# Shaping an antibody against a bacteriocin immunity protein

The target is a bacteriocin immunity protein from bacteria. The site is a largely helical surface with an adjoining loop.

Target sequence: MTKKEEAIKQVNDLLQQLYESLDNTKAKEAVQLTYNQINKPYKPSQKYKEIPEAIDLLKKDFSKLSLSKENRLTRSQEEIMYKLTKLTRQIFQKGFDGIMYANIWFS

Starting antibody Fv: VH: EVQLVQSGAEVKKPGSSVKVSCKASGYNFLVYAIHWVRQAPGQGLEWIGEIWPYKDEAKYNQKFKDRATLTVDKSTSTAYMELSSLRSEDTAVYYCARTIEVLPIMAFAVWGQGTLVTVSS VL: DIQMTQSPSSVSASVGDRVTITCKASQSIGKDLAWYQQKPGKSPKLLIYKASILHSGVPSRFSDSGSGTDFTLTISSLQPEDFATYFCQQYKEYPLTFGGGTKVEIK

Predicted starting complex, target first:
Amino acid sequence: MTKKEEAIKQVNDLLQQLYESLDNTKAKEAVQLTYNQINKPYKPSQKYKEIPEAIDLLKKDFSKLSLSKENRLTRSQEEIMYKLTKLTRQIFQKGFDGIMYANIWFS
Amino acid sequence: EVQLVQSGAEVKKPGSSVKVSCKASGYNFLVYAIHWVRQAPGQGLEWIGEIWPYKDEAKYNQKFKDRATLTVDKSTSTAYMELSSLRSEDTAVYYCARTIEVLPIMAFAVWGQGTLVTVSS
Amino acid sequence: DIQMTQSPSSVSASVGDRVTITCKASQSIGKDLAWYQQKPGKSPKLLIYKASILHSGVPSRFSDSGSGTDFTLTISSLQPEDFATYFCQQYKEYPLTFGGGTKVEIK
């Protein structure tokens, strides 16, 4: 299994753990949307590239649910989100290196 | 109950266009893509494409890319498939379909009833 | 594109027979395969997904086996309601593709 395939598997395992631990319907749907975005039948390299945006959208969805008092993550669920965020930073850093090389400092 | 209900049968002339509707109910329309699949008489199934309402984002089978247009109306939970420059070989039953519910697997658990499109002079 | 080749194109069988239908992918699809049943004038009905999991309400006489490129759908004891056309479908990569179908007919 490649490094990208390993990262995809790690993200999917964490999303599944999160999904199974949630009781709120809207929170479960947010996780489902994230999983759907990552796991479309693309090649592994494309799935890998989708991960940062998908997790960012999930964080935004959970923030909205918290602000509306519809759902609040437990400590264990927050730890899962932390692990997901850590993985996305590693992926984004690789993409950011490409953007840096392509004149990111002009933006 | 999850349901997909399609518009009625159509008879079209070569060179014209057809727009088939698919009204979804019983689930959050934004969460799942609507897929379009066709079946010519006595033939197998052919995937046309999908549209994901959340991002309003379509993906097409390359065979149909220049002639098919997939759209959604989020306010009515309705998906549309438009096929232009019709030919006799486009005569088929057109289905909309949605994937299985638990985690995203592109296996179609819910199908519309089908829309027969007949293209003849 | 991943081509799905089904065989046989048709089979004549009697009630109680064991029926086996094969599906071959032109490249590895892992377990990303579904089976459908279709009766004349009706929409396809999902039988099995992930090359192993029976969809809700599908009788246990339906099973499949395989991984990678070679897959088999088995009906252990054919019933009158099983006379239909059967399709496999891969969802490993876009475009999603179907096998050509196998018609199971009354002998």

All structures and binding effects here are computed by a model, not measured. Numbering is sequential along each chain, and each trial mutates the best design so far and is compared with it.

## Across the CDR loops

Trial 1. What does heavy-chain Val31→His + Leu103→Tyr do? Val31 touches target Glu29 and Gln32 and hydrogen-bonds through its backbone to Asn36; Leu103 rests against target Tyr35.

Result: The pair is predicted to be harmful. His31 meets target Glu29 and Leu33 but loses the backbone bond, and Tyr103 leaves target Tyr35. Either ring may be too bulky.

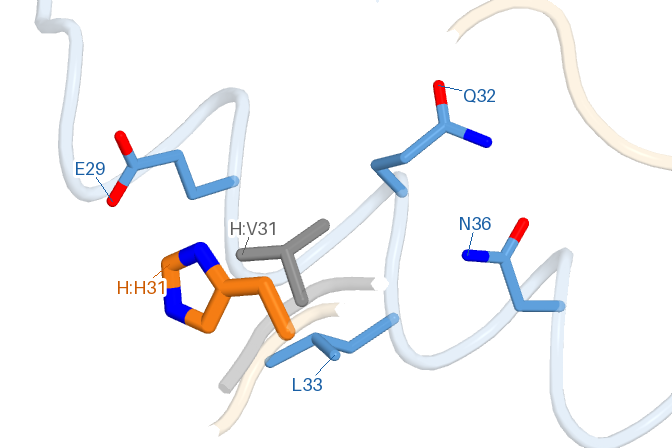
Heavy-chain Val31→His near target Glu29 and Asn36, with the old side chain gray, the new orange and target residues blue. The close-ups each come from a single predicted structure, whose polar contacts are dashed; the discussion ignores those that don't recur across predictions.

Trial 2. What about heavy-chain Val31→Phe + Glu101→Arg + light-chain Lys92→Ser? Val31 sits as before, while Glu101 and Lys92 graze target Gln32 and Pro41, respectively.

Result: The calculation strongly disfavors the set. The antibody cannot be placed reliably, so contacts offer no explanation.

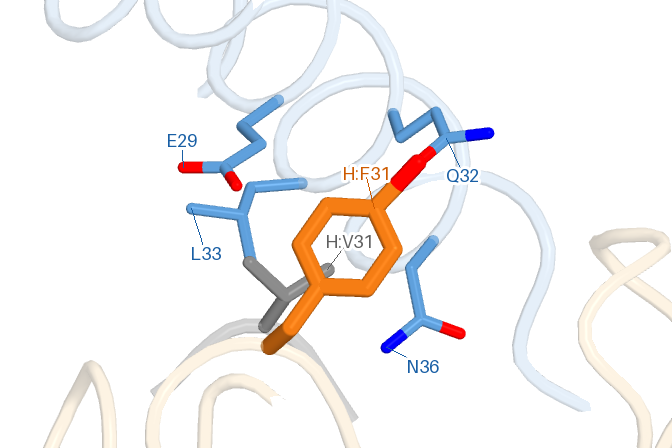
Heavy-chain Val31→Phe near target Glu29, Gln32 and Asn36.

Trial 3. How does heavy-chain Glu57→Ile fare? Glu57 forms a salt bridge with target Lys40.

Result: It is predicted to be very helpful and is carried forward. The antibody shifts, Ile57 and heavy-chain Glu50 lie against target Lys40, and heavy-chain Lys59 hydrogen-bonds to that residue's backbone. Removing the charge at 57 may let this loop settle better around the lysine.

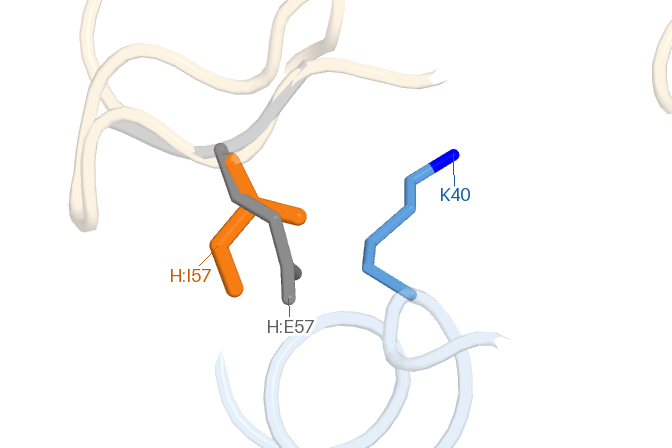
Heavy-chain Glu57→Ile at target Lys40, with the two binders superimposed.

Trial 4. What follows from heavy-chain Leu103→Tyr + Pro104→Val + Met106→Gln? Leu103 now contacts target Tyr19, Gln32 and Tyr35, Pro104 meets target Gln16 and Tyr35, and Met106 has no consistent partner.

Result: The calculation disfavors them. Tyr103 reaches additional residues, but heavy-chain Val31 loses target Glu29 and Leu33, suggesting that gains in CDR-H3 cost fit elsewhere.

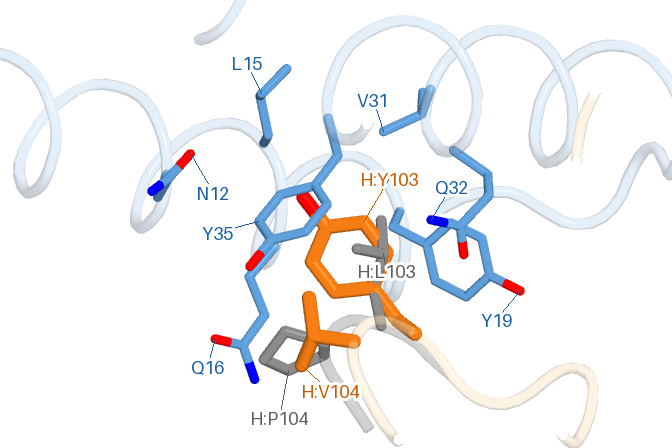
Heavy-chain Leu103→Tyr + Pro104→Val near target Gln16, Tyr19 and Tyr35.

Trial 5. What does heavy-chain Trp52→Phe + Pro104→Gly do? Trp52 lies against target Leu33, Asn36, Gln37 and Lys40, and Pro104 against target Gln16 and Tyr35.

Result: Favored by the calculation, both mutations are kept. Phe52 retains the same partners, Gly104 only brushes target Tyr35, and heavy-chain Leu103 reaches target Leu15. Smaller residues may let their neighbors approach more closely.

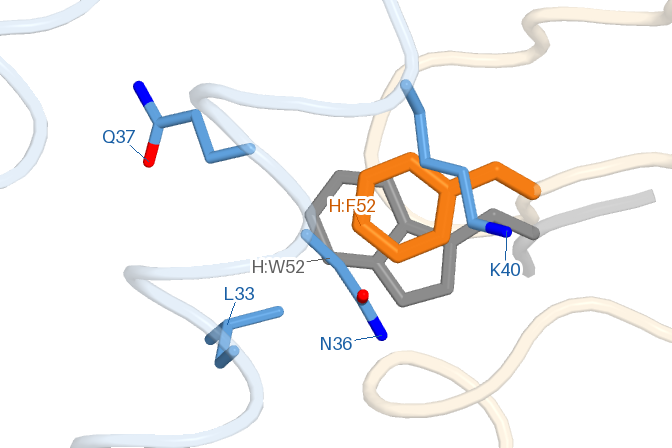
Heavy-chain Trp52→Phe among target Leu33, Asn36, Gln37 and Lys40.

## Along the target's helices

Trial 6. What about heavy-chain Tyr32→Gly + Tyr54→Pro? Tyr32 touches target Gln32, and Tyr54 covers target Leu33 and Gln37.

Result: This is predicted to be very harmful. Both positions lose most or all of their contact. The missing packing, or altered loop shapes from glycine and proline, could be responsible.

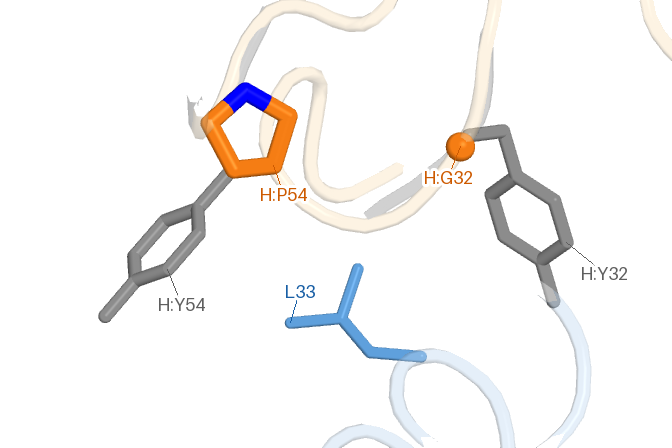
Heavy-chain Tyr32→Gly + Tyr54→Pro near target Leu33, with the two binders superimposed.

Trial 7. How does heavy-chain Tyr32→Asp fare, replacing the ring that rests on target Gln32?

Result: It is predicted to be harmless, changing little, and is not kept. Asp32 hydrogen-bonds to target Gln32 and Asn36, perhaps offsetting the lost packing.

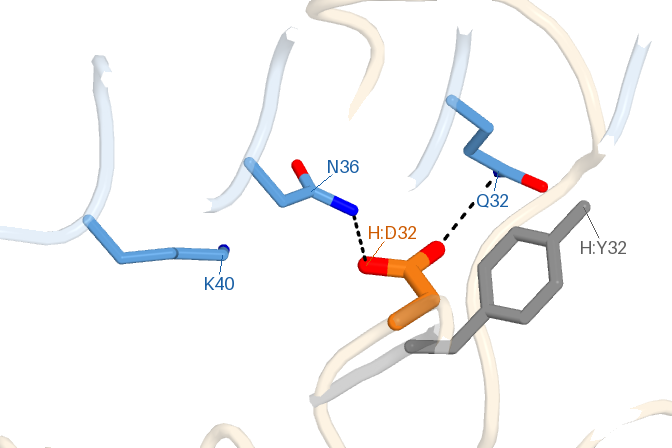
Heavy-chain Tyr32→Asp beside target Gln32 and Asn36.

Trial 8. What does heavy-chain Leu103→Trp do? Leu103 nestles among target Leu15, Gln16, Tyr19, Val31, Gln32 and Tyr35.

Result: It is strongly disfavored by the calculation. Trp103 keeps those partners and adds a hydrogen bond to target Gln32, so local contacts do not explain the drop. Its bulk may disturb the wider fit, as heavy-chain Glu50 loses a salt bridge to target Lys40.

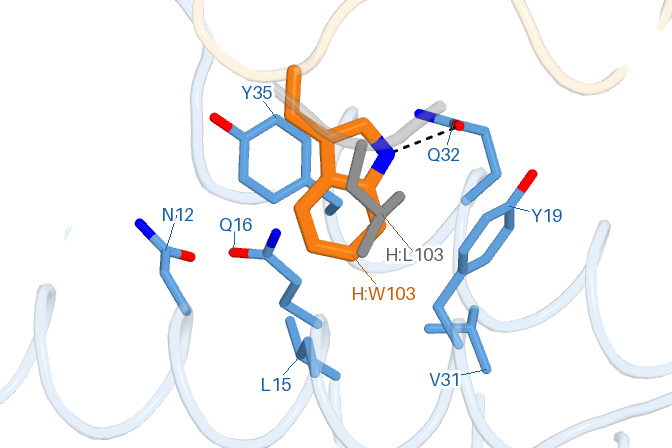
Heavy-chain Leu103→Trp among target Leu15, Tyr19, Gln32 and Tyr35.

Trial 9. What follows from heavy-chain Phe52→Trp + Tyr54→Val + Ile57→Glu? Both rings touch target Leu33 and Gln37, Phe52 also meets target Asn36 and Lys40, and Ile57 contacts target Lys40 and Pro41.

Result: The combination is predicted to be harmful. Glu57 pairs with target Lys40 while heavy-chain Glu50 lets go, suggesting the acids compete. Lost packing against target Gln37 may also matter.

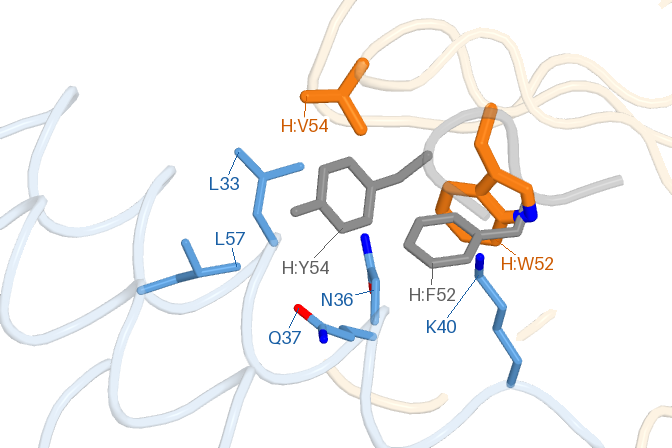
Heavy-chain Phe52→Trp + Tyr54→Val near target Leu33, Gln37 and Lys40.

Trial 10. What about heavy-chain Val31→Ile + Phe52→Leu + Lys55→Arg? Val31 bonds to target Asn36, Phe52 spans target Leu33 to Lys40, and Lys55 forms salt bridges with target Glu50 and Glu53.

Result: The calculation strongly disfavors this set. The antibody moves, Ile31 loses the backbone bond, Leu52 holds only target Leu33, and Arg55 trades its salt bridges for target Gln37 and Leu57. Any of these losses could contribute.

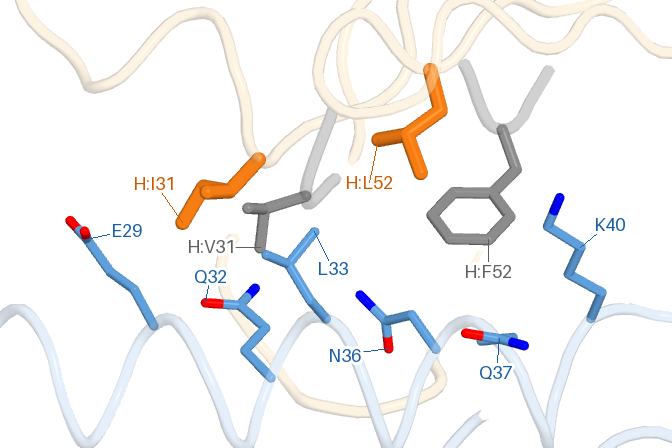
Heavy-chain Val31→Ile + Phe52→Leu near target Glu29, Leu33 and Asn36.

Trial 11. How does heavy-chain Leu30→Ile + Val31→Leu fare? Leu30 grazes target Leu33, while Val31 contacts target Glu29, Gln32, Leu33 and Asn36.

Result: The predicted effect is harmful. Ile30 settles against target Leu33 and Leu31 keeps the backbone bond, but Leu31 loses target Gln32 and heavy-chain Phe52 loses target Leu33 and Gln37. Crowding is a plausible cause.

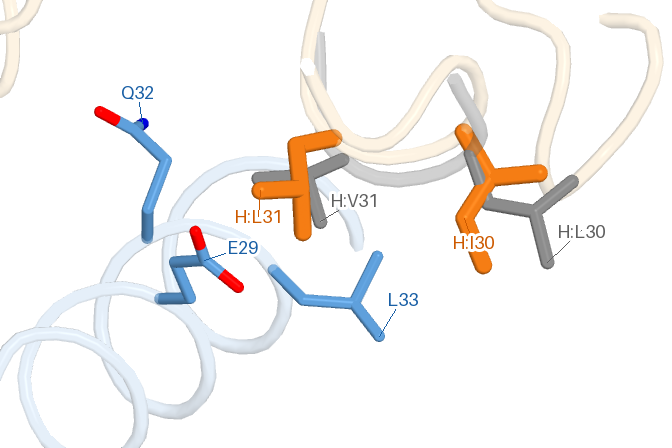
Heavy-chain Leu30→Ile + Val31→Leu beside target Glu29, Gln32 and Leu33.

## CDR-H3 and its neighboring loops

Trial 12. What does heavy-chain Glu101→Asn do? Glu101 makes a backbone hydrogen bond to target Tyr19.

Result: It is predicted to be neutral, and Glu101 stays. Asn101 makes the same bond, which probably depends little on the side chain.

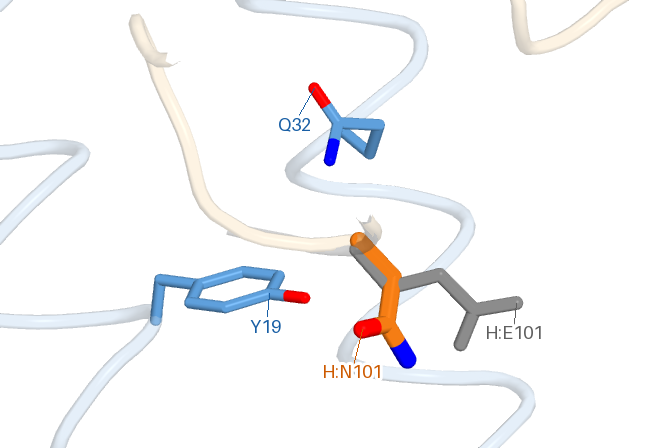
Heavy-chain Glu101→Asn near target Tyr19 and Gln32.

Trial 13. What about heavy-chain Ala58→Thr + Val102→Lys + Met106→Glu? Ala58 has no consistent partner, Val102 skims target Tyr19 and Gln32, and Met106 brushes target Lys40.

Result: The set is predicted to be helpful and is carried forward. Thr58 and Lys102 make backbone hydrogen bonds to target Tyr42 and Gln32, respectively, and Glu106 forms a salt bridge with target Lys40. Adding polar bonds at underused positions likely helps, though no mutation can be credited alone.

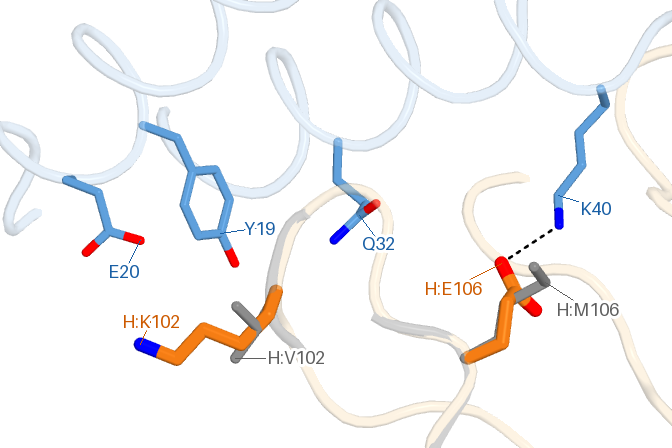
Heavy-chain Val102→Lys + Met106→Glu near target Tyr19, Gln32 and Lys40.

Trial 14. What follows from heavy-chain Tyr54→His + Lys59→Phe + Leu103→Gln? Tyr54 covers target Leu33 and Gln37, Lys59 engages target Tyr42 and the Lys40 backbone, and Leu103 sits among target Leu15, Tyr19, Tyr35 and their neighbors.

Result: These are strongly disfavored by the calculation. No reliable arrangement emerges, so a penalty for polar glutamine in a largely hydrophobic patch is only a guess.

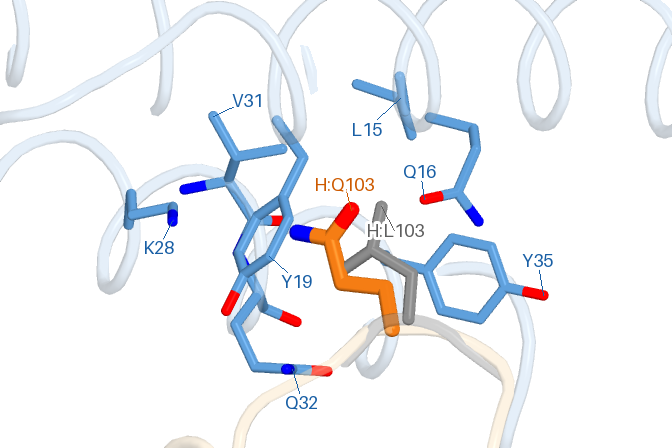
Heavy-chain Leu103→Gln laid onto the earlier design's pose, near target Leu15, Tyr19 and Tyr35.

Trial 15. How does heavy-chain Ile57→Asn fare? Ile57 leans on target Lys40 and Pro41.

Result: Predicted to be harmless but no real gain, it is not kept. Asn57 still touches target Lys40, suggesting that lacking a negative charge matters more here than being hydrophobic.

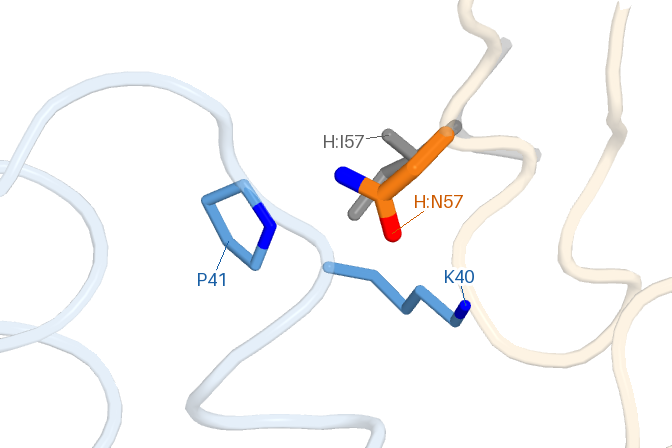
Heavy-chain Ile57→Asn beside target Lys40 and Pro41.

Trial 16. What does heavy-chain Asn28→Gly + Tyr32→Pro + Leu103→Trp do? Asn28 touches target Glu29, Tyr32 meets target Gln32, and Leu103 fills the patch around target Tyr19 and Tyr35.

Result: The predicted effect is very harmful. The antibody shifts, Trp103 misses target Leu15 and Val31, and heavy-chain Val31 loses its bond to target Asn36. Tryptophan's bulk and a reshaped CDR-H1 may both contribute.

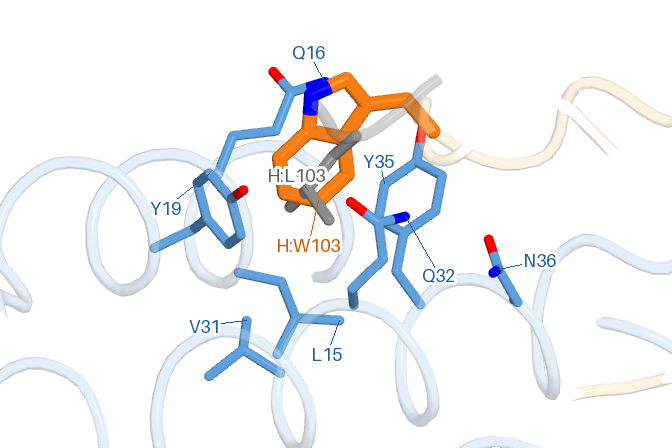
Heavy-chain Leu103→Trp near target Leu15, Tyr19, Val31 and Tyr35.

Trial 17. What about heavy-chain Tyr32→Asn + Glu50→Tyr? Tyr32 rests on target Gln32, and Glu50 forms a salt bridge with target Lys40.

Result: The calculation disfavors the pair. Asn32 only grazes target Asn36, while Tyr50 bonds to the backbone of target Lys40 and heavy-chain Lys59 stops doing so. Losing the charge pair may be the cost.

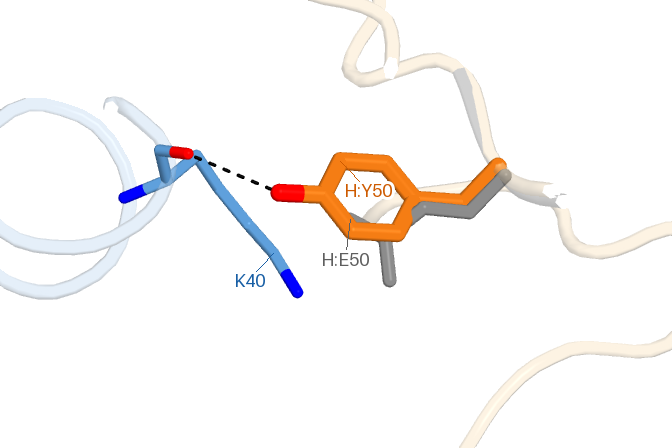
Heavy-chain Glu50→Tyr at target Lys40.

## The whole interface

The best design overall comes from trial 13 and carries heavy-chain Trp52→Phe + Glu57→Ile + Ala58→Thr + Val102→Lys + Pro104→Gly + Met106→Glu. The calculation strongly favors it over the start and models its interface confidently.

Final sequence: VH: EVQLVQSGAEVKKPGSSVKVSCKASGYNFLVYAIHWVRQAPGQGLEWIGEIFPYKDITKYNQKFKDRATLTVDKSTSTAYMELSSLRSEDTAVYYCARTIEKLGIEAFAVWGQGTLVTVSS VL: DIQMTQSPSSVSASVGDRVTITCKASQSIGKDLAWYQQKPGKSPKLLIYKASILHSGVPSRFSDSGSGTDFTLTISSLQPEDFATYFCQQYKEYPLTFGGGTKVEIK

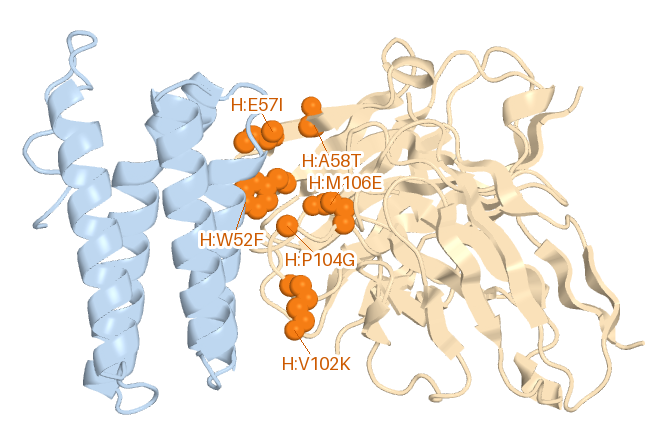
The final complex, with the target pale blue, the binder pale orange and side chains that differ from the start as orange spheres.

The predictions favor an interface carried by the heavy chain. Leucine at 103 suits the patch around target Leu15, Tyr19 and Tyr35. Compact Val31, with its backbone bond to target Asn36, and aromatic Phe52 and Tyr54 line the helix bearing target Leu33, while Lys55 pairs with target Glu50 and Glu53. Around target Lys40, the favored pattern is acids at heavy-chain 50 and 106, an uncharged residue at 57, and Lys59 bonding to the target backbone.

Heavy-chain 32 tolerates aspartate, and 101 tolerates asparagine. The clearest predicted liabilities are tryptophan at 103 and glutamate at 57. Larger residues at 31, or loss of the rings at 52 and 54, also look worth avoiding, though these appear only alongside other mutations.